The target is a Nudix hydrolase domain-containing protein from Actinomycetota.

Target sequence: MPGSGDGWITLASGRVMWGRYGAAGLLLCHRDDKATDRVLLARRAHWVHGGNGLWSVPGGAIDAEESPVEAALREFDEEIGAVPPGWRLAGIHEVVVEPGVWSYHTCCAFVDERPHYDATLSLENDEAQWWTIDELTDLPLFGPFEDALPDLLRILTAER

Starting minibinder: MSEEEKREIEELKKNKDKIPQLKNKEEFVKYAEEVVKKYPSPQIIFFKFKGFVHKIKIFQQEDGGFKLDFLKKYPAKLVGLN

A model of the two together, with the target as the first chain:
């Protein structure tokens, strides 16, 4: 079995990050017949420290020997539920926190359906919902996700 | 896997009969509330939930509730549980 990436790592700056091999998340997007995009976000559970109640991309630590896409799919399955069959990768956005040491990857993928995930959520999230891009401006967003959002939208928009 | 993680897995295997197996969120909440009432805060707890043994640090809140830090999770089969 590949080794777990769970654990804290201290960067050269002194900053402490979760995930020994970086982290990855899965941003699912559904585009309807009117070209309206909806993305699946999860709301951090009320009982977590830091960022509770904020909406973000589901994700977590990358395990040893995992690609970012493999990690994003695994973490989504563990925390949220089954990814619809027939998903396809649109692109990967990387935030390099320390070169060669730690990055966060957001894997953007299109799906042909929008499942309800209420019954399959793990303890890390209280809610998962599909939101239109316009609706995101009304949500309390996790800061790193909000910072990445323009780049993520460029990836999604480039895919037609 | 780190040597520390290997030792933790072996300890969990030896004590697998003492690991709470929680079937749903309601059972977890009841268990967490019992822990914060009985023991000094914070506590590290282990329990099985949805195919994993979770390692969580739990903090008592002034209103009688709790906060969690998710530390690690191990596939339940790795510690001898289903």
């Amino acid at each position: 079995m590949p080794g777990s990436g769970d654990g804290w790592i201290t960067l050269a700056s002194g900053r402490v990050m979760w995930g020994r091999y970086g982290a990855a998340g899965l941003l699912l997007c559904h585009r309807d017949d009117k070209a309206t995009d909806r993305v699946l976000l999860a709301r951090r559970a009320h009982w977590v420290h830091g960022g509770n109640g904020l909406w973000s991309v589901p994700g977590g630590a990358i395990d040893a020997e995992e690609s970012p896409v493999e990690a994003a799919l695994r973490e989504f399955d563990e925390e949220i539920g089954a990814v619809p069959p027939g998903w396809r990768l649109a692109g990967i956005h990387e935030v390099v926190v320390e070169p060669g040491v730690w990055s966060y990857h957001t894997c953007c993928a299109f799906v042909d359906e929008r499942p309800h995930y209420d019954a399959t959520l793990s303890l890390e999230n209280d809610e998962a919902q599909w939101w239109t891009i316009d609706e995101l401006t009304d949500l309390p967003l996790f800061g790193p996700f909000e910072d990445a959002l323009p780049d993520l939208l460029r990836i999604l928009t480039a895919e037609r | 896997m780190s040597e520390e993680e290997k030792r933790e897995i072996e300890e969990l295997k030896k004590n697998k009969d003492k690991i709470p197996q929680l079937k749903n969120k309601e059972e977890f909440v009841k268990y967490a509330e019992e822990v914060v009432k009985k023991y000094p805060s914070p506590q590290i707890i282990f329990f099985k939930f949805k195919g994993f043994v979770h390692k969580i640090k739990i903090f008592q809140q002034e209103d009688g509730g709790f906060k969690l830090d998710f530390l690690k999770k191990y596939p339940a089969k790795l510690v001898g549980l289903n």

All structures and binding effects here were computed, not measured, and each outcome reflects how a predicted interface was judged.

The first design changed binder leucine 68 to valine, and predicted binding was unchanged. Leu68, in the third strand, had rested against target Trp47 and formed a backbone hydrogen bond with it. Valine did both and added a backbone bond to target His49, while binder Phe70 lost contact with target Val48. The starting sequence remained the working design, the best so far and the basis for further replacements.

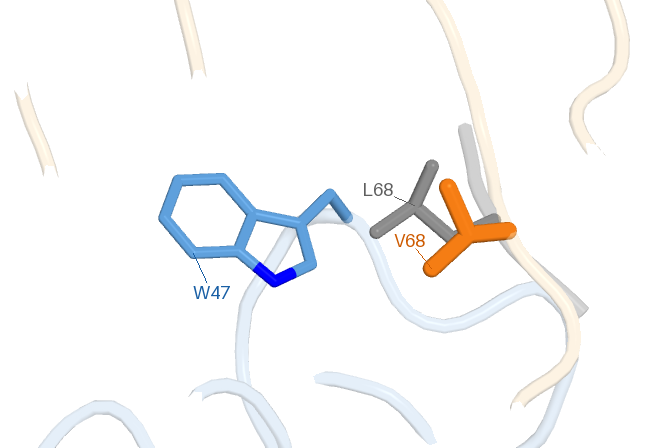
Leucine 68 to valine beside target Trp47, with the old side chain gray, the new one orange and target residues blue. Here and below, any dashes link polar atoms that lie close in one sampled model; the discussion ignores those that don't recur across predictions.

Next came lysine 25 to leucine, phenylalanine 59 to glutamine, lysine 67 to valine and leucine 68 to tryptophan, which together sharply reduced predicted binding. The original residues had all touched target Trp47 or His49. The complex could no longer be modelled reliably, so no single replacement could be blamed, and the set was discarded.

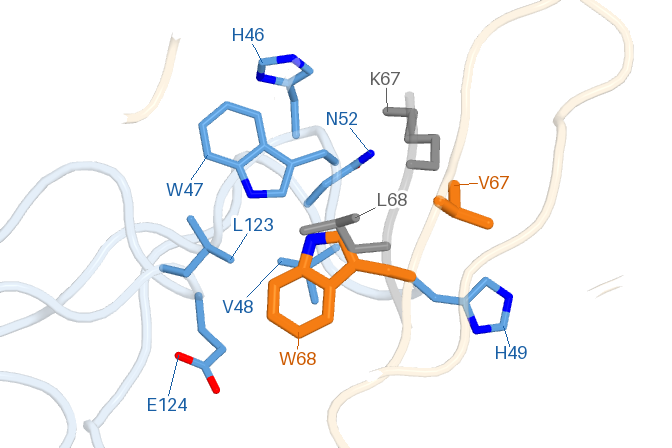
Leucine 68 to tryptophan and lysine 67 to valine, near target His46, Trp47, Val48 and His49.

Changing leucine 68 to alanine left predicted binding where it was. Alanine gave up the side-chain contact with target Trp47 but preserved the backbone hydrogen bond, and binder Phe70 now leaned on that tryptophan. Together with the valine result, this suggested that the main chain mattered more here than a bulky side chain. The working design kept leucine.

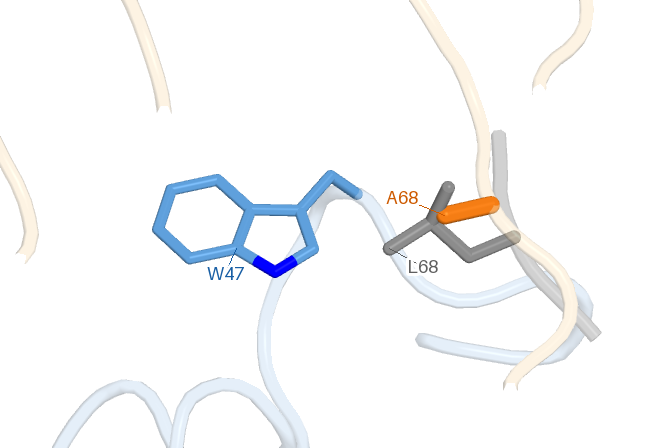
Leucine 68 to alanine beside target Trp47.

With lysine 67 to valine alone, predicted binding was again unchanged. This third-strand lysine had hydrogen-bonded to the backbone of target His46 and lain against Trp47 and His49. Valine lost the bond but still touched both rings, so the lysine's charged tip appeared dispensable. The replacement was not adopted.

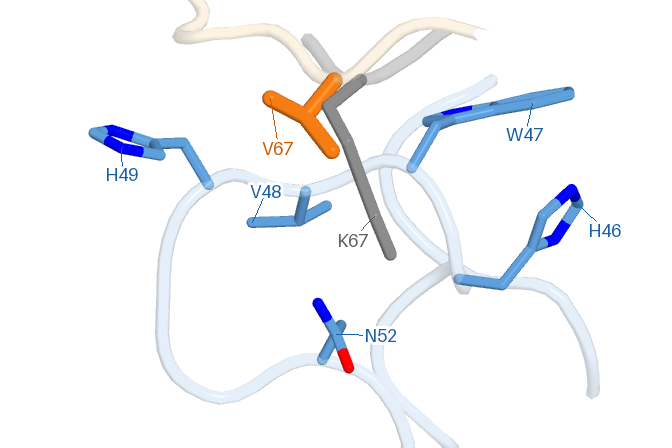
Lysine 67 to valine among target His46, Trp47, Val48, His49 and Asn52.

Replacing phenylalanine 28 with leucine reduced predicted binding. From the binder's second helix, Phe28 had reached both Trp47 and Leu123 of the target, and with leucine there was no dependable model of the complex. Leucine is also hydrophobic, so the ring's size and flat shape were probably what suited this spot. Phe28 stayed.

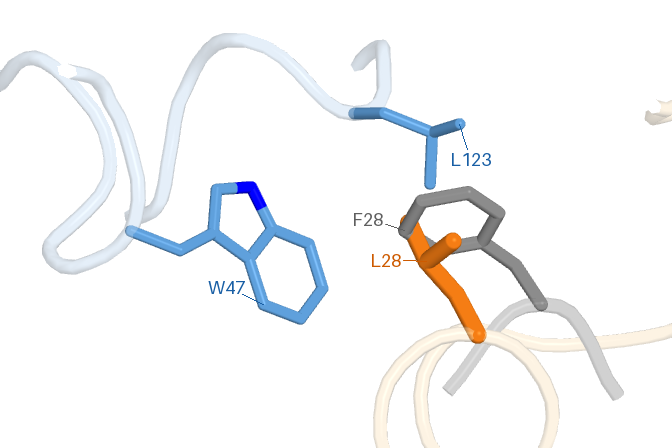
Phenylalanine 28 to leucine with target Trp47 and Leu123.

Another design combined phenylalanine 59 to leucine, lysine 67 to methionine, leucine 68 to tyrosine and phenylalanine 70 to leucine. Predicted binding was greatly reduced. The old side chains had covered target Trp47, Val48, His49, Leu123 and Glu124, and the new ones yielded no trustworthy bound arrangement. As in the earlier combination, position 68 had received a large aromatic, which may have crowded the paired backbones, but that replacement was never isolated. None was kept.

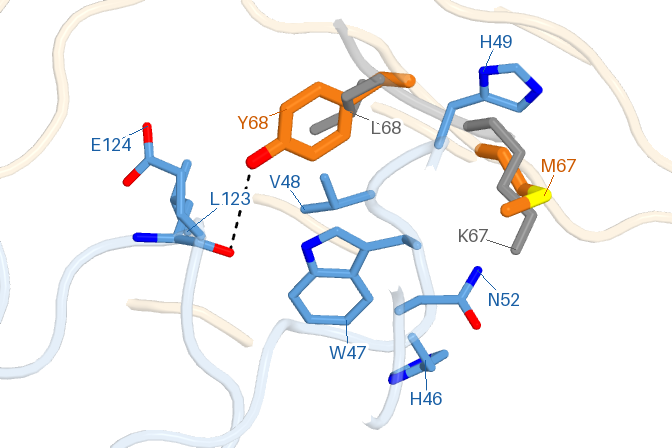
Lysine 67 to methionine and leucine 68 to tyrosine, near target His46, Trp47, His49 and Leu123.

Phenylalanine 52 to threonine had no clear effect on predicted binding. The ring, in the second strand, had sat against target Glu78, whereas threonine made no lasting contact. Elsewhere, binder Lys73 gained a salt bridge to target Glu79 and binder Glu5 a hydrogen bond to target Ser4. Either these compensated or a ring beside an acidic residue had offered little. The working design stood.

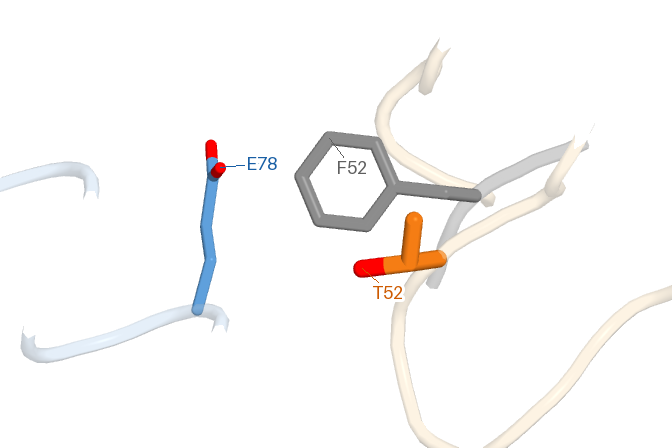
Phenylalanine 52 to threonine beside target Glu78.

When phenylalanine 49 was changed to alanine, predicted binding was reduced. This first-strand ring had pressed against target Ser122 and Leu123, and alanine held on to neither. The likely cost was the loss of hydrophobic cover over Leu123, which a methyl group was too short to supply. Phenylalanine was retained.

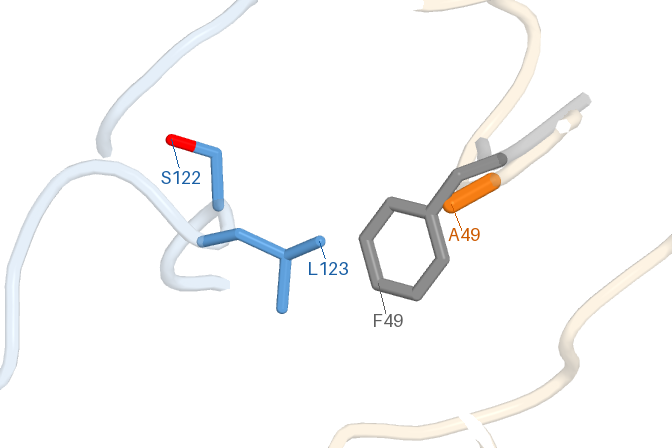
Phenylalanine 49 to alanine with target Ser122 and Leu123.

Lysine 25 to arginine improved predicted binding. The lysine, in the second helix, had simply lain against target Trp47. Arginine kept that contact and added hydrogen bonds to the backbone of target Ser122 and Asn125, plus a salt bridge with Asp126. Its guanidinium group can donate hydrogen bonds in several directions, which plausibly let it grip one target loop while its stem rested on another. This became the working design.

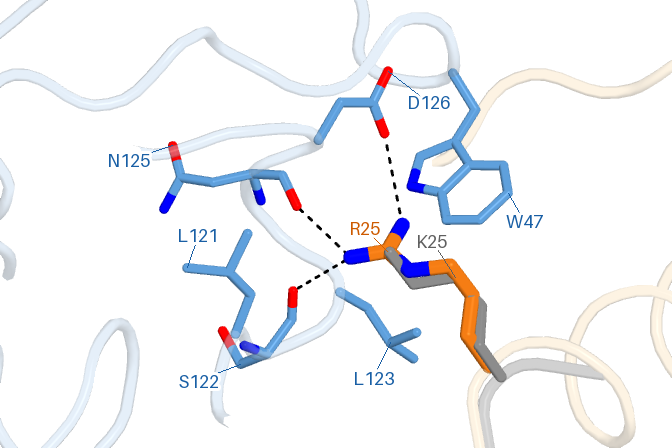
Lysine 25 to arginine with target Trp47, Ser122, Asn125 and Asp126.

On that background, lysine 77 to asparagine left predicted binding unchanged. Neither side chain at this binder loop position engaged the target steadily, so removing the charge had little to disturb. It was not carried forward.

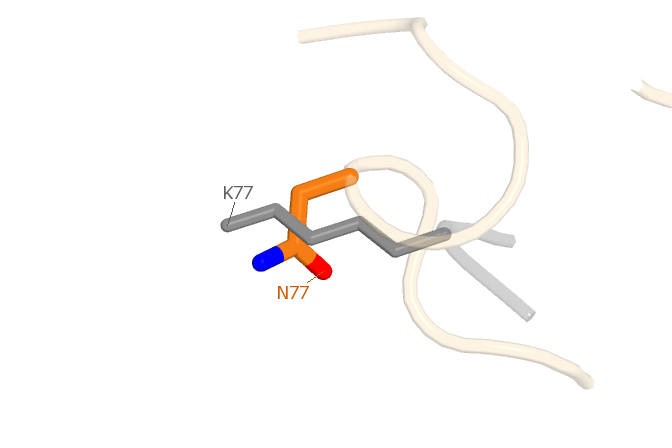
Lysine 77 to asparagine, with no target residue near enough to show.

After lysine 50 was changed to histidine, predicted binding was about the same. The lysine had reached from a binder loop to hydrogen-bond with the backbone of target Leu121, while histidine only grazed Ala119, Thr120 and Leu121. That bond was apparently worth little, perhaps because water could take its place. Lys50 remained.

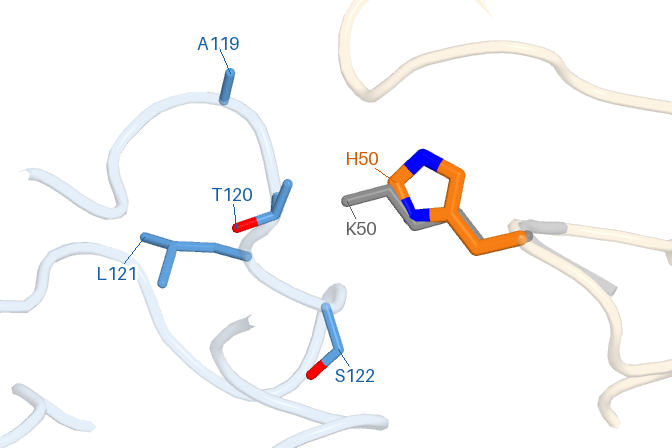
Lysine 50 to histidine near target Ala119, Thr120, Leu121 and Ser122.

The next design brought together serine 2 to aspartate, proline 20 to alanine, lysine 67 to leucine and leucine 68 to valine, and predicted binding was improved. Ser2 had made no stable contact, but aspartate formed a salt bridge with target Arg20, already a partner of binder Glu5. Binder position 20 stayed off the interface. Leu67 gave up the hydrogen bond to target His46 but kept a nonpolar surface against Trp47 and His49, and Val68 again extended the backbone pairing to His49.

The new salt bridge was a plausible contributor, and Val68 had been neutral by itself earlier, but the gain could not be assigned to any one replacement. All four entered the working design.

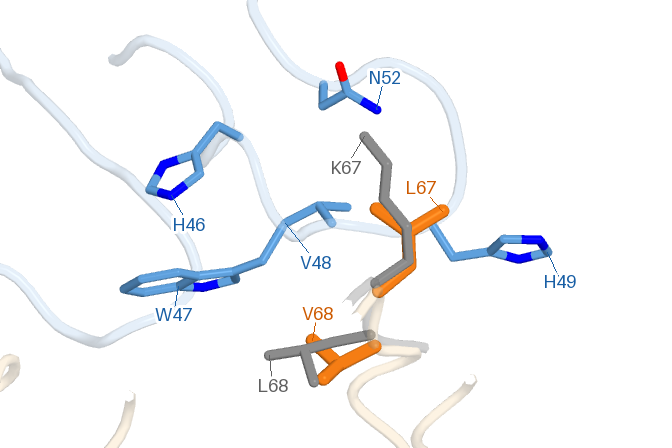
Lysine 67 to leucine and leucine 68 to valine, with target His46, Trp47, Val48 and His49.

Valine 29 to isoleucine, phenylalanine 59 to tryptophan, phenylalanine 70 to aspartate and leucine 71 to glutamine were then made together. Predicted binding fell steeply. Ile29 still touched target Trp47, Trp59 still touched target His49, and Gln71, like the leucine before it, only brushed the region around target Asp6 and Trp18.

The conspicuous difference was at binder position 70. Phenylalanine had nestled against target Trp47, Leu123 and Glu124, whereas aspartate lost that packing and put a negative charge near Glu124. Lost hydrophobic contact plus repulsion was the likeliest explanation, though Asp70 was not tested alone. The set was dropped.

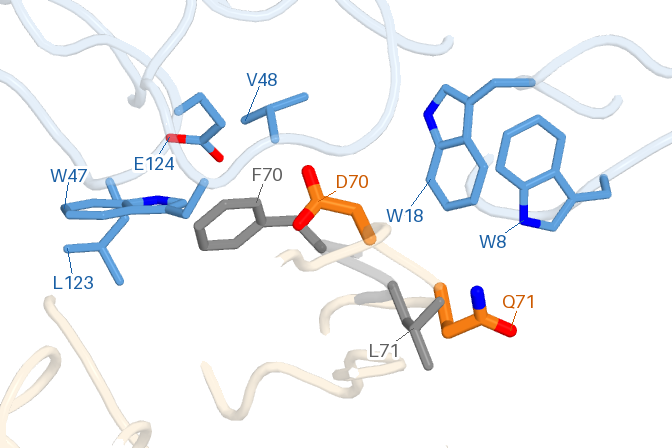
Phenylalanine 70 to aspartate and leucine 71 to glutamine, near target Trp18, Trp47, Leu123 and Glu124.

Lysine 48 to histidine did not shift predicted binding. Although it lay between binder Phe47 and Phe49, both of which had met target Leu123, neither lysine nor histidine made a persistent contact. Side chains alternate sides along a strand, so this one probably pointed away. The working design kept lysine.

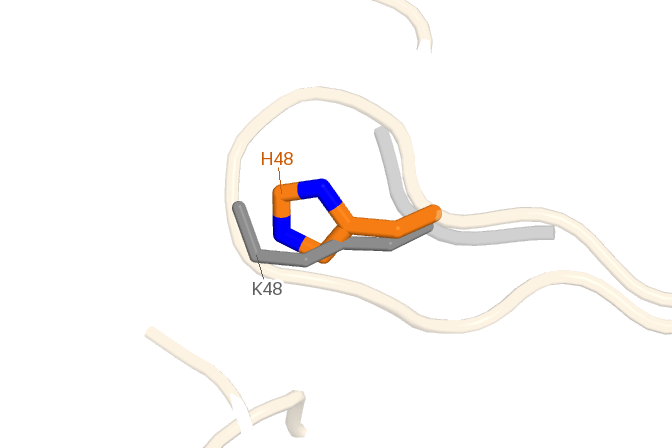
Lysine 48 to histidine, with no target residue within drawing range.

With histidine 54 to glutamine, predicted binding was improved. Neither residue at this second-strand position touched the target consistently, so direct contacts did not explain the result. Elsewhere, binder Arg25 gained contact with target Leu123, binder Phe70 with target Val48, and binder Lys50 bonded to the backbone of target Thr120. The effect may have been an indirect settling of the interface. Gln54 joined the working design.

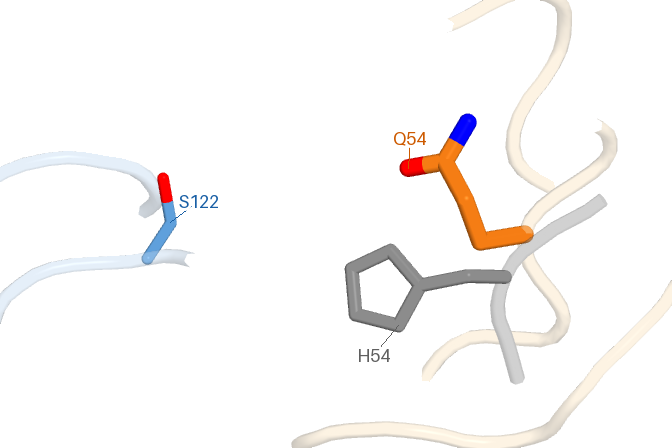
Histidine 54 to glutamine near target Ser122.

Changing phenylalanine 66 to isoleucine reduced predicted binding. The third-strand ring had packed against target Trp47, which isoleucine hardly reached, and a new contact between binder Val68 and that tryptophan did not make up for it. As at position 28, a smaller aliphatic side chain seemed a poor substitute for an aromatic face. Phe66 was kept.

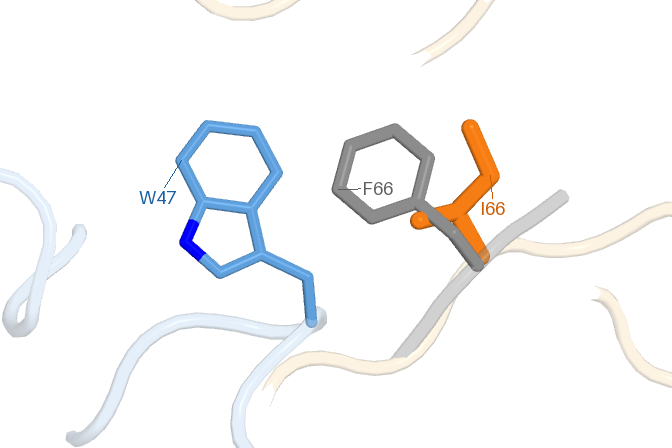
Phenylalanine 66 to isoleucine beside target Trp47.

Phenylalanine 59 to glutamine, this time alone, left predicted binding unchanged. The phenylalanine had rested on target His49 and glutamine only skimmed it, so this ring appeared to matter less than those of Phe28 and Phe66. Gln59 was therefore unlikely to explain the earlier combination's collapse by itself, although the background differed. It was not adopted.

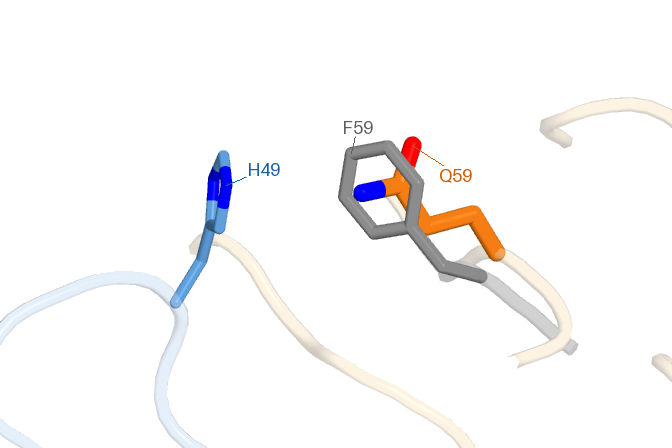
Phenylalanine 59 to glutamine beside target His49.

The best design overall was thus the one carrying Asp2, Ala20, Arg25, Gln54, Leu67 and Val68. Its predicted binding was greatly improved over the start, and its interface was modelled with confidence.

Final sequence: MDEEEKREIEELKKNKDKIAQLKNREEFVKYAEEVVKKYPSPQIIFFKFKGFVQKIKIFQQEDGGFLVDFLKKYPAKLVGLN

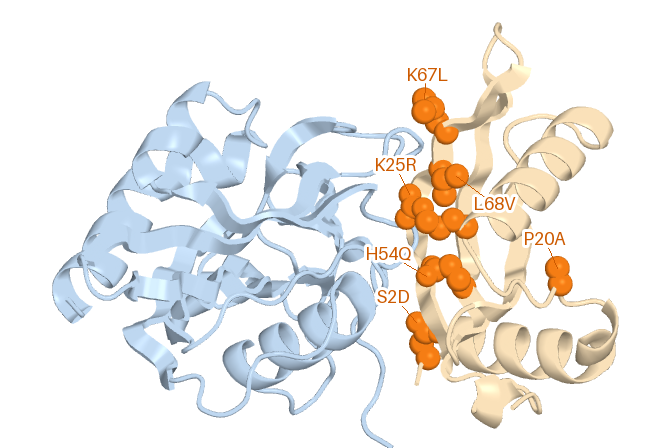
The whole final complex, with the target pale blue, the binder pale orange and side chains that differ from the start as orange spheres.

The predictions favored a binder that wrapped target Trp47 and Leu123 in aromatic side chains, with phenylalanine at binder positions 28, 49 and 66, and probably 70. They also favored arginine at 25, linking Trp47 to the target's Ser122 to Asp126 stretch. Backbone pairing from position 68 was compatible with alanine, valine or leucine, and 67 could be nonpolar. Glutamine at 54 helped for unclear reasons, and acidic residues at 2 and 5 complemented target Arg20, though their separate value was untested. Positions 48, 50, 52, 59 and 77 each tolerated a replacement made alone. The models argued against shrinking the rings at 28, 49 or 66 and, less certainly because the evidence came from combinations, against a large aromatic at 68 or a negative charge at 70 next to target Glu124.